# Replacements in a minibinder against a Staphylococcus DUF3168 protein

The target is a DUF3168 domain-containing protein from Staphylococcus.

Target sequence: MQSAQFQLFNYIFKQVSALGVPVITMRDYHDDVPYPFVMIQSMTDDEHKATFDSYTGRPSATLHIWGLDDDRGAHDALYMQVHNILSDDIALDGYTLFNAQINTNVSDNDTTEQTLIHTTINVEYDAH

Starting binder: SERERLREMYKRLEEKRERYKAKLKELKKELKETDDEEKKEELEEEIRRLEQKIAVLEPIIEILLEEMQRFEQ

Backbone model:
Amino acid sequence: MQSAQFQLFNYIFKQVSALGVPVITMRDYHDDVPYPFVMIQSMTDDEHKATFDSYTGRPSATLHIWGLDDDRGAHDALYMQVHNILSDDIALDGYTLFNAQINTNVSDNDTTEQTLIHTTINVEYDAH
Amino acid sequence: SERERLREMYKRLEEKRERYKAKLKELKKELKETDDEEKKEELEEEIRRLEQKIAVLEPIIEILLEEMQRFEQ
Repeated sequence: MQSAQFQLFNYIFKQVSALGVPVITMRDYHDDVPYPFVMIQSMTDDEHKATFDSYTGRPSATLHIWGLDDDRGAHDALYMQVHNILSDDIALDGYTLFNAQINTNVSDNDTTEQTLIHTTINVEYDAH
Repeated sequence: SERERLREMYKRLEEKRERYKAKLKELKKELKETDDEEKKEELEEEIRRLEQKIAVLEPIIEILLEEMQRFEQ
């Protein structure tokens, strides 16, 4: 049985990929990822899965969405779909995640034709 | 170790950012020296794409630095 943190990562990757946009990790970042895309921030180390953070019963994730401001409606729609995925109770192998606490930050630059929208989403769950 | 993996990923992305910055400098110089309107448009688009790539890399590099510091504790 894999840790709740590792199972949460795979769950999010699978569910967000099903939305039809590229999903990557920091390790897999490359130049040709088309906008909009989602990056899942993950620093998992299996040798340290029993750390205090891993054992608190509060699995967490941070996601990043990048998109161009020429289609802010599409960016917002993608954000809402991701938010809905993260908001649900999640049944994992040996765990149930619930009571999602979500914090969102949006940063954009509209001073040039190159305006990029960056949405950061942080979520924490209770687990049993 | 996970610290070594983070350090290698950080080094790779930092080197990529520096390559992009160098290329950006070259493109901006070429843009100033070019009178051909079609070439100017091509250079401006290339510059825009490169600036966007740098804008994505900067937060990722910061995240890696923060994660590396966390493992020191």

All structures and binding changes described here are computed predictions, not measurements.

## E2→N and L57→I

In the starting binder, the first incumbent, E2 on helix 1 rests against target T44, and L57 on helix 2 against target Y29. It seems from the prediction that this mutant binds more strongly. N2 only grazes target E47, while I57 stays on Y29. Isoleucine may fit that ring better, but neither replacement is tested alone. Both carry forward.

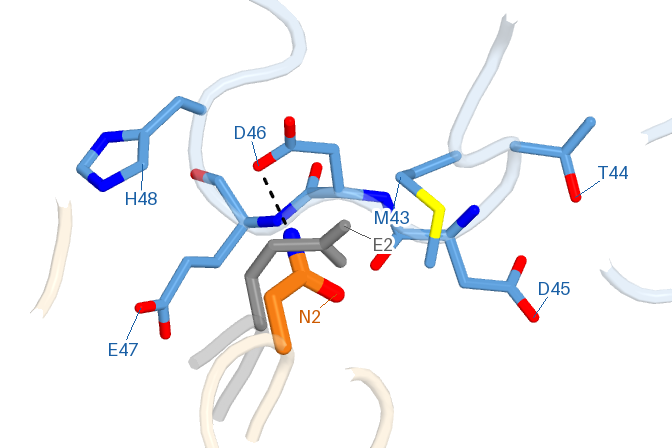
E2→N beside target M43 to H48, with the old side chain gray, the new one orange and target residues blue. These views use one predicted model apiece and draw its polar contacts as dashes; the description keeps to bonds found in a majority of the models.

## Y20→K and V56→F

Y20 on helix 1 hydrogen-bonds to target D31, and V56 on helix 2 sits among target Y29, Y35 and W66. Predicted binding deteriorates sharply versus the incumbent, which stays. The mutant cannot be placed reliably on the target. Phenylalanine is plausibly too large for the space between the aromatic rings, though losing the tyrosine may also matter.

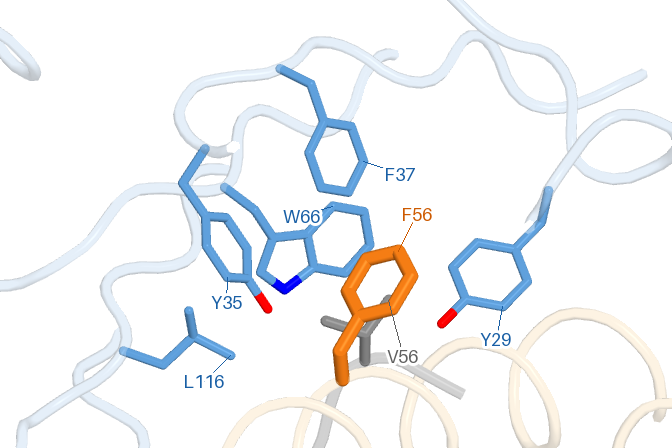
V56→F with target Y29, Y35, F37, W66 and L116.

## E51→A and K53→A

On helix 2, E51 lies against target T112 and K53 against target D31. The pair of replacements stabilizes the modelled complex, and this mutant becomes the incumbent. A51 meets target E113, A53 keeps D31, and binder L64 gains target M26. Binder K16 loses its salt bridge to target D31, and binder I60 leaves target W66. Trimming long, charged side chains may let the helix settle more comfortably, but the share of each is unknown.

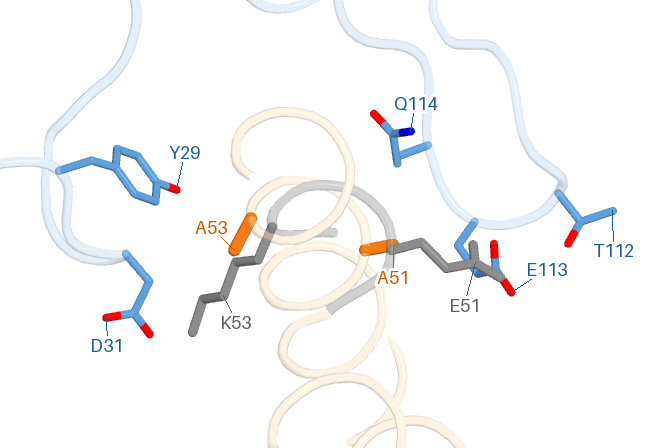
K53→A and E51→A with target Y29, D31, T112, E113 and Q114.

## K28→R

K28 on helix 1 forms a salt bridge with target E113. Introducing arginine keeps predicted affinity about the same, so the incumbent stays. R28 finds no stable partner and binder M9 leaves target R27, while binder R49 and L50 gain target D31 and binder Q52 gains target T112. The salt bridge may be dispensable, or these gains may offset its loss.

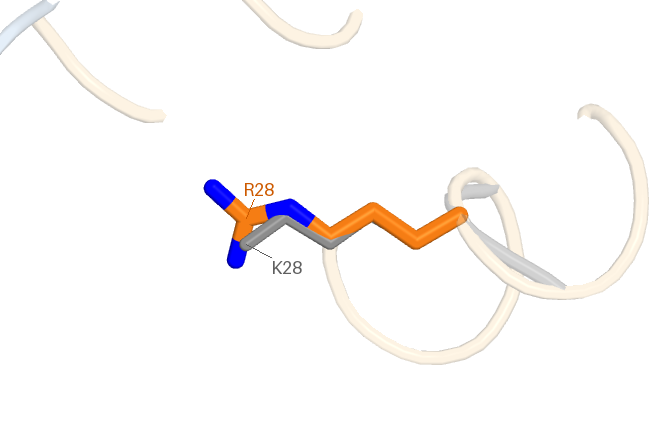
K28→R, with the old binder laid onto the new pose and no target residue near enough to draw.

## N2→M and Y20→W

Binder N2 brushes target E47, and binder Y20 hydrogen-bonds to target D31. The mutant is predicted to bind about as strongly as the incumbent and is not kept. M2 skims target M43, W20 spreads over target Y29, H30 and D31, and binder Q52 picks up target T112. The broader ring may repay the lost hydrogen bond with extra packing.

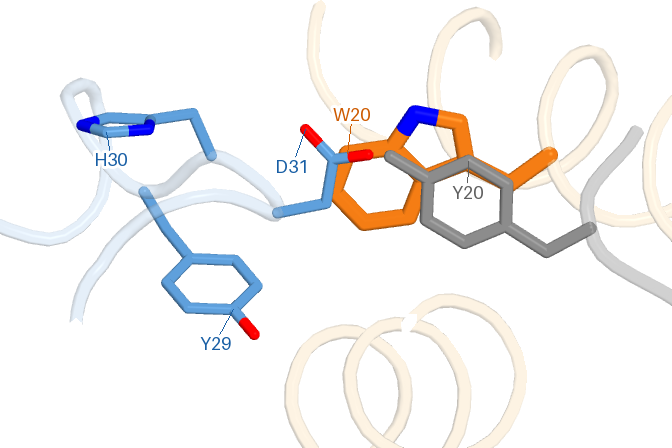
Y20→W with target Y29, H30 and D31.

## L6→F and E67→D

Target M43 is touched lightly by L6 on helix 1 and more fully by E67 near the end of helix 2. Computed binding deteriorates versus the incumbent, so both replacements are dropped. F6 only grazes target T44 and D67 holds no lasting contact, although binder L50 and Q52 gain target D31 and T112, respectively. Aspartate may be too short to reach M43, but F6 could share the blame.

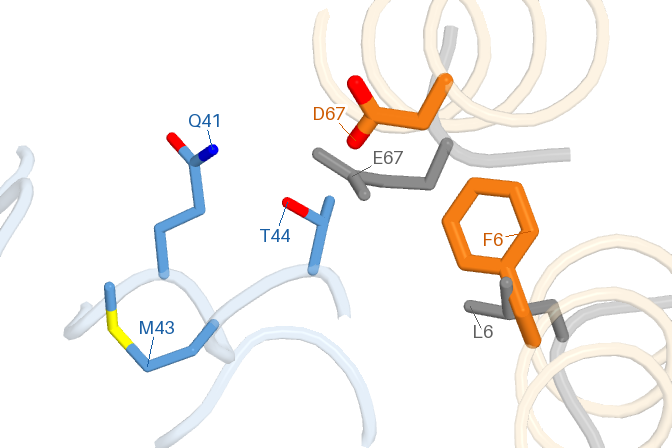
E67→D and L6→F with target Q41, M43 and T44.

## L6→T and V56→H

Binder L6 is at the edge of target M43, while binder V56 nestles against target Y29, F37 and W66. These replacements greatly destabilize the predicted complex and are discarded. No trustworthy pose emerges. As with phenylalanine, a ring at position 56 accompanies a large loss, which suggests a tight site suited to a small nonpolar residue. Neither mutant isolates that position, however.

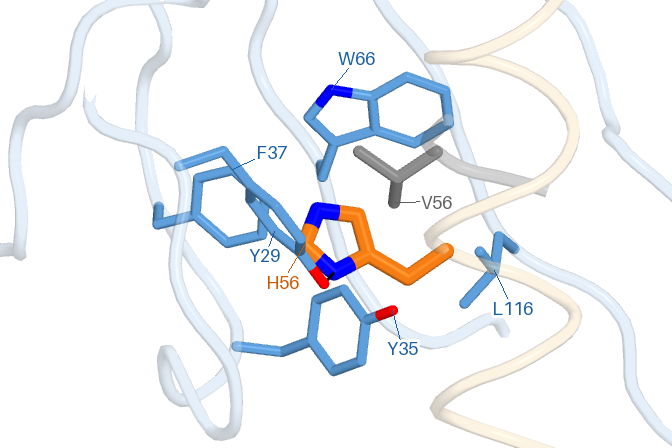
V56→H with target Y29, Y35, F37, W66 and L116.

## I47→Y and R49→N

On helix 2, I47 leans on target E113 and R49 forms a salt bridge with target D31. Introducing the pair lowers predicted affinity, and the incumbent stands. Neither new residue holds onto the target, though binder M9 gains target M43 and binder V56 gains target Y35. Asparagine lacks arginine's reach and charge, a likely cost beside an acidic loop; the tyrosine may add to it.

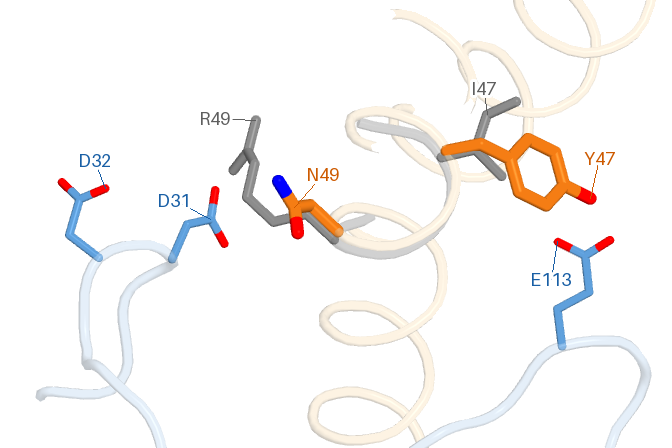
R49→N and I47→Y with target D31, D32 and E113.

## K28→R and Q52→M

Binder K28 pairs with target E113, and Q52 on helix 2 lies against target Y35 and Q114. In the model, this mutant seems to bind about as strongly as the incumbent, which remains. Here R28 keeps the salt bridge, and M52 adds target L116 to glutamine's contacts. Binder R48 gains target E113, and binder R49 and L50 gain target D31. The contacts do not explain why this extra packing brings no benefit.

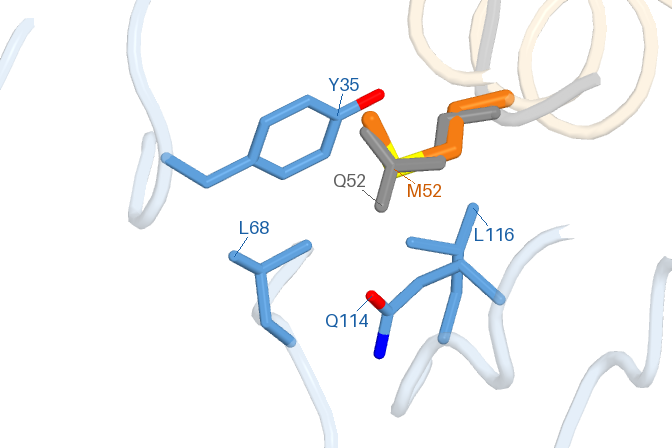
Q52→M with target Y35, L68, Q114 and L116.

## A55→S and E67→P

On helix 2, A55 touches target N109 and E67 touches target M43. Predicted binding falls below the incumbent's, and neither replacement is kept. S55 makes only glancing contact with target W66, N109, T111 and L116, while P67 still meets M43. Proline may distort the helix end, and a hydroxyl may suit the partly nonpolar site poorly; either could account for the loss.

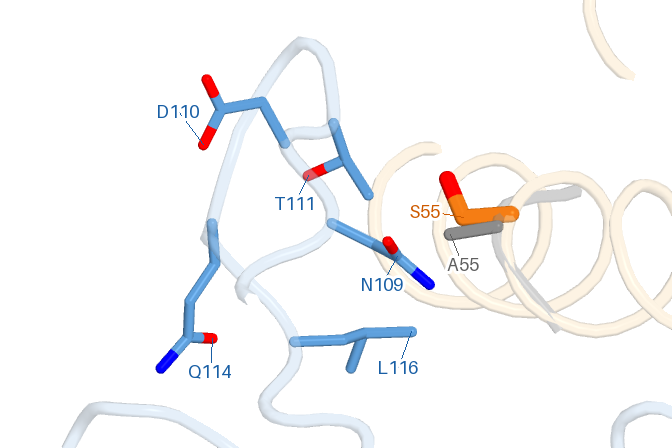
A55→S with target N109, D110, T111, Q114 and L116.

## E67→Q

Binder E67, which rests on target M43, is now replaced alone. The outcome is a less stable modelled complex, so glutamate stays. Q67 leaves M43 and just brushes target Q41 and S42, while binder F71 gains target E47. Glutamine is nearly the same size as glutamate, so the negative charge may matter, although E67 shows no salt bridge to the target that would explain this.

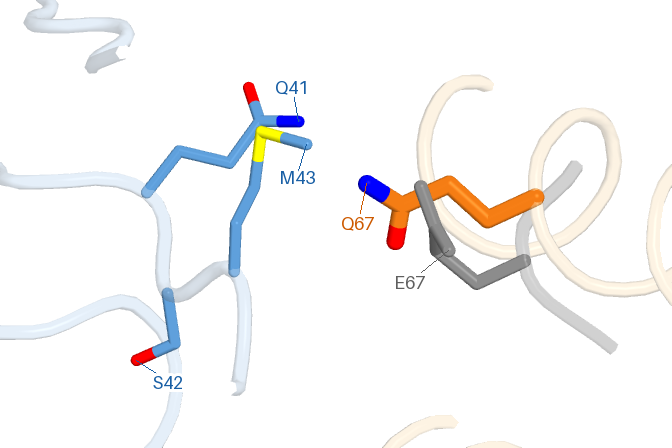
E67→Q with target Q41, S42 and M43.

## I57→P

I57, in the middle of helix 2, presses against target Y29. Introducing proline lowers predicted affinity drastically, and the incumbent is retained. The model finds no dependable placement for the mutant. Proline cannot donate a backbone hydrogen bond, so it probably disrupts the stretch of helix that presents binder V56 and I60 to the target.

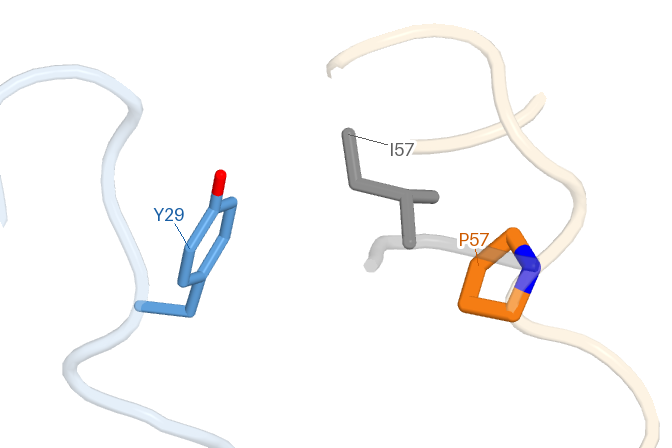
I57→P with target Y29, the mutant laid onto the earlier design's pose.

## L64→M

L64 on helix 2 sits against target M26. The mutant is expected to bind less strongly than the incumbent and is set aside. M64 touches the same residue, so the contacts do not explain the loss. Branched leucine may simply be easier to hold in place than flexible methionine.

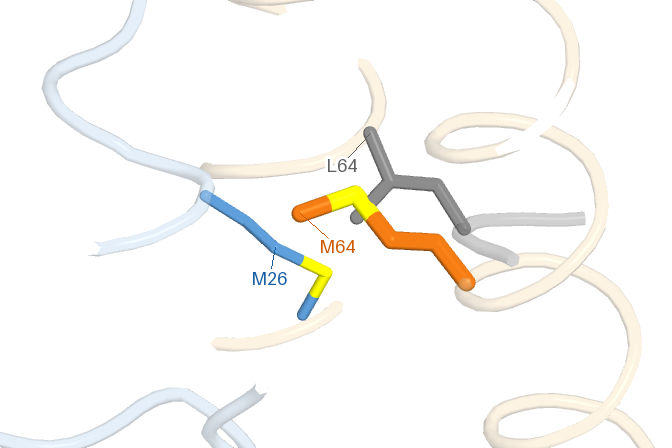
L64→M with target M26.

## A53→G and E67→R

Binder A53 contacts target D31, and binder E67 contacts target M43. Modelled binding deteriorates, leaving the incumbent in place. G53 only skims target Y29. R67 forms a salt bridge with target E47 and a hydrogen bond to the backbone of target S42, and binder Q52 gains target T112. Glycine's lost packing and poor helix preference may outweigh these bonds, or removing glutamate may itself be costly.

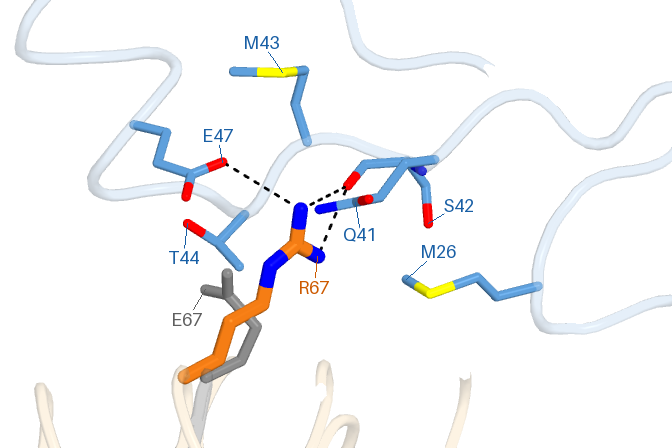
E67→R with target M26, Q41, S42, M43, T44 and E47.

## A55→V

Binder A55 places its methyl group against N109, on a target strand. The replacement stabilizes the predicted complex and gives a new incumbent. V55 fits against target W66, N109, T111 and L116, and binder R49 and L50 gain packing on target D31. Valine's nonpolar branches probably fill space that alanine leaves open and serine hardly reaches.

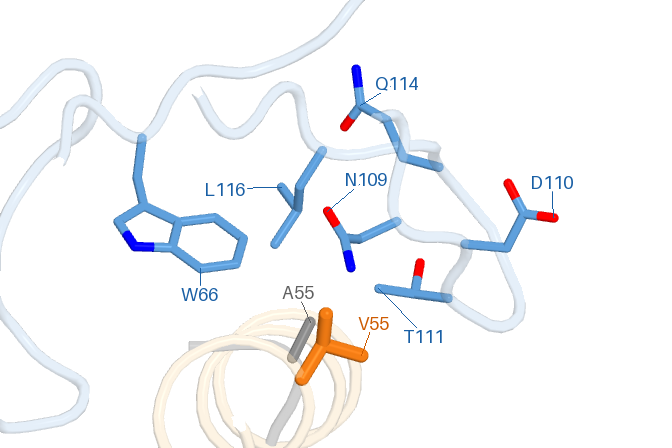
A55→V with target W66, N109, D110, T111, Q114 and L116.

## R12→E and I63→V

R12 on helix 1 lies against target R27, which is also positive, and I63 on helix 2 contacts target M26 and Q41. Introducing both replacements leaves predicted affinity about level, and neither is adopted. E12 forms a salt bridge with target R27, while V63 keeps isoleucine's partners. The new charge pair may be worth little, or the smaller valine may cancel its benefit.

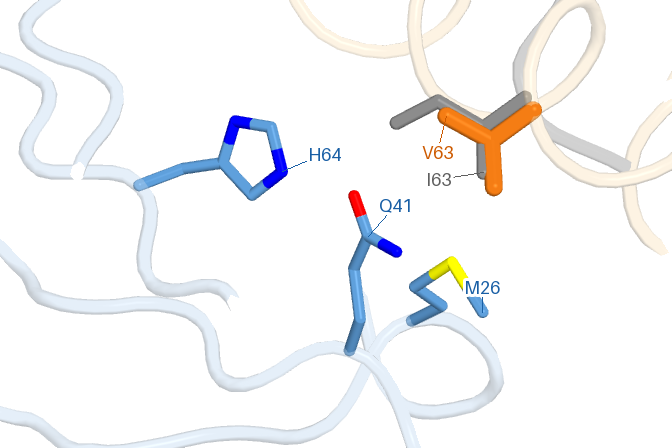
I63→V with target M26, Q41 and H64.

## R49→N

In the incumbent, binder R49 forms salt bridges with target D31 and D32. The mutant appears in the prediction to bind less strongly, so arginine stays. N49 has no persistent contact, and binder L50 also loses target D31. Made alone, this replacement supports the inference that a long, positive side chain helps hold the acidic loop.

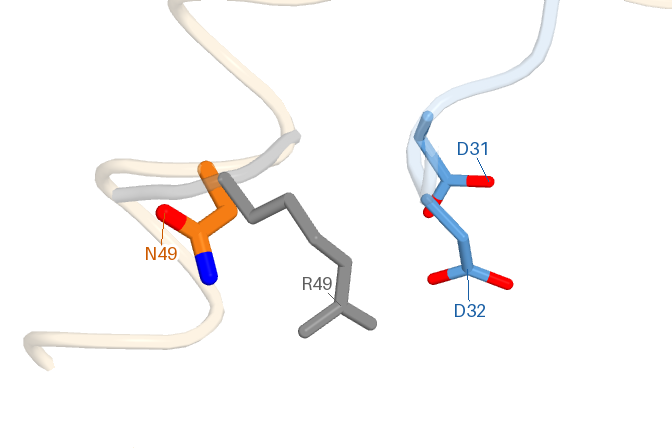
R49→N with target D31 and D32.

## The design with E2→N, E51→A, K53→A, A55→V and L57→I

The best design overall carries these replacements and is predicted, in a confident pose, to bind far more strongly than the starting binder.

Final binder: SNRERLREMYKRLEEKRERYKAKLKELKKELKETDDEEKKEELEEEIRRLAQAIVVIEPIIEILLEEMQRFEQ

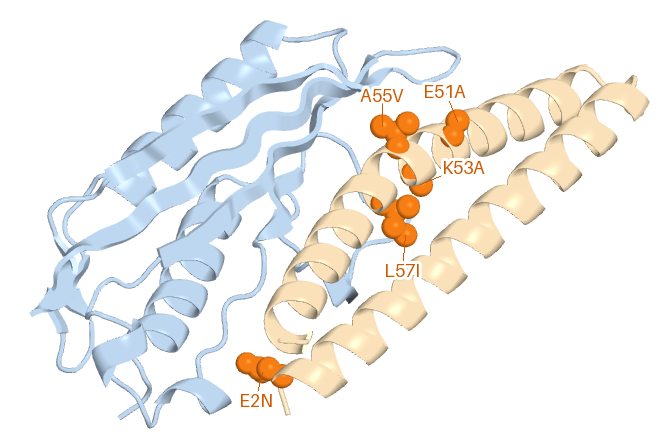
The final complex, with the target pale blue, the binder pale orange and side chains that differ from the start as orange spheres.

## What the predictions favor against this target

The predictions favor a compact nonpolar face on binder helix 2. Binder V55, V56, I57, P59 and I60 cover the surface around target Y29, M39, W66 and L116, and binder I63 and L64 continue onto target M26. Valine at 55 is the only gain traced to a single replacement, and leucine is preferred to methionine at 64. Alanines at 51 and 53 are favored as a pair, as are N2 and I57.

At the target's acidic D31 and D32, the predictions favor arginine at binder position 49. Both tyrosine and tryptophan appear acceptable at binder position 20. Glutamate is preferred at 67: every mutant replacing it fares worse, although only glutamine is tested alone and E67 is not among the final design's contacts.

The predictions argue against proline at 57 and, less certainly because other replacements accompany them, against rings at 56 and glycine at 53. An added salt bridge or extra contact does not by itself ensure stronger predicted binding.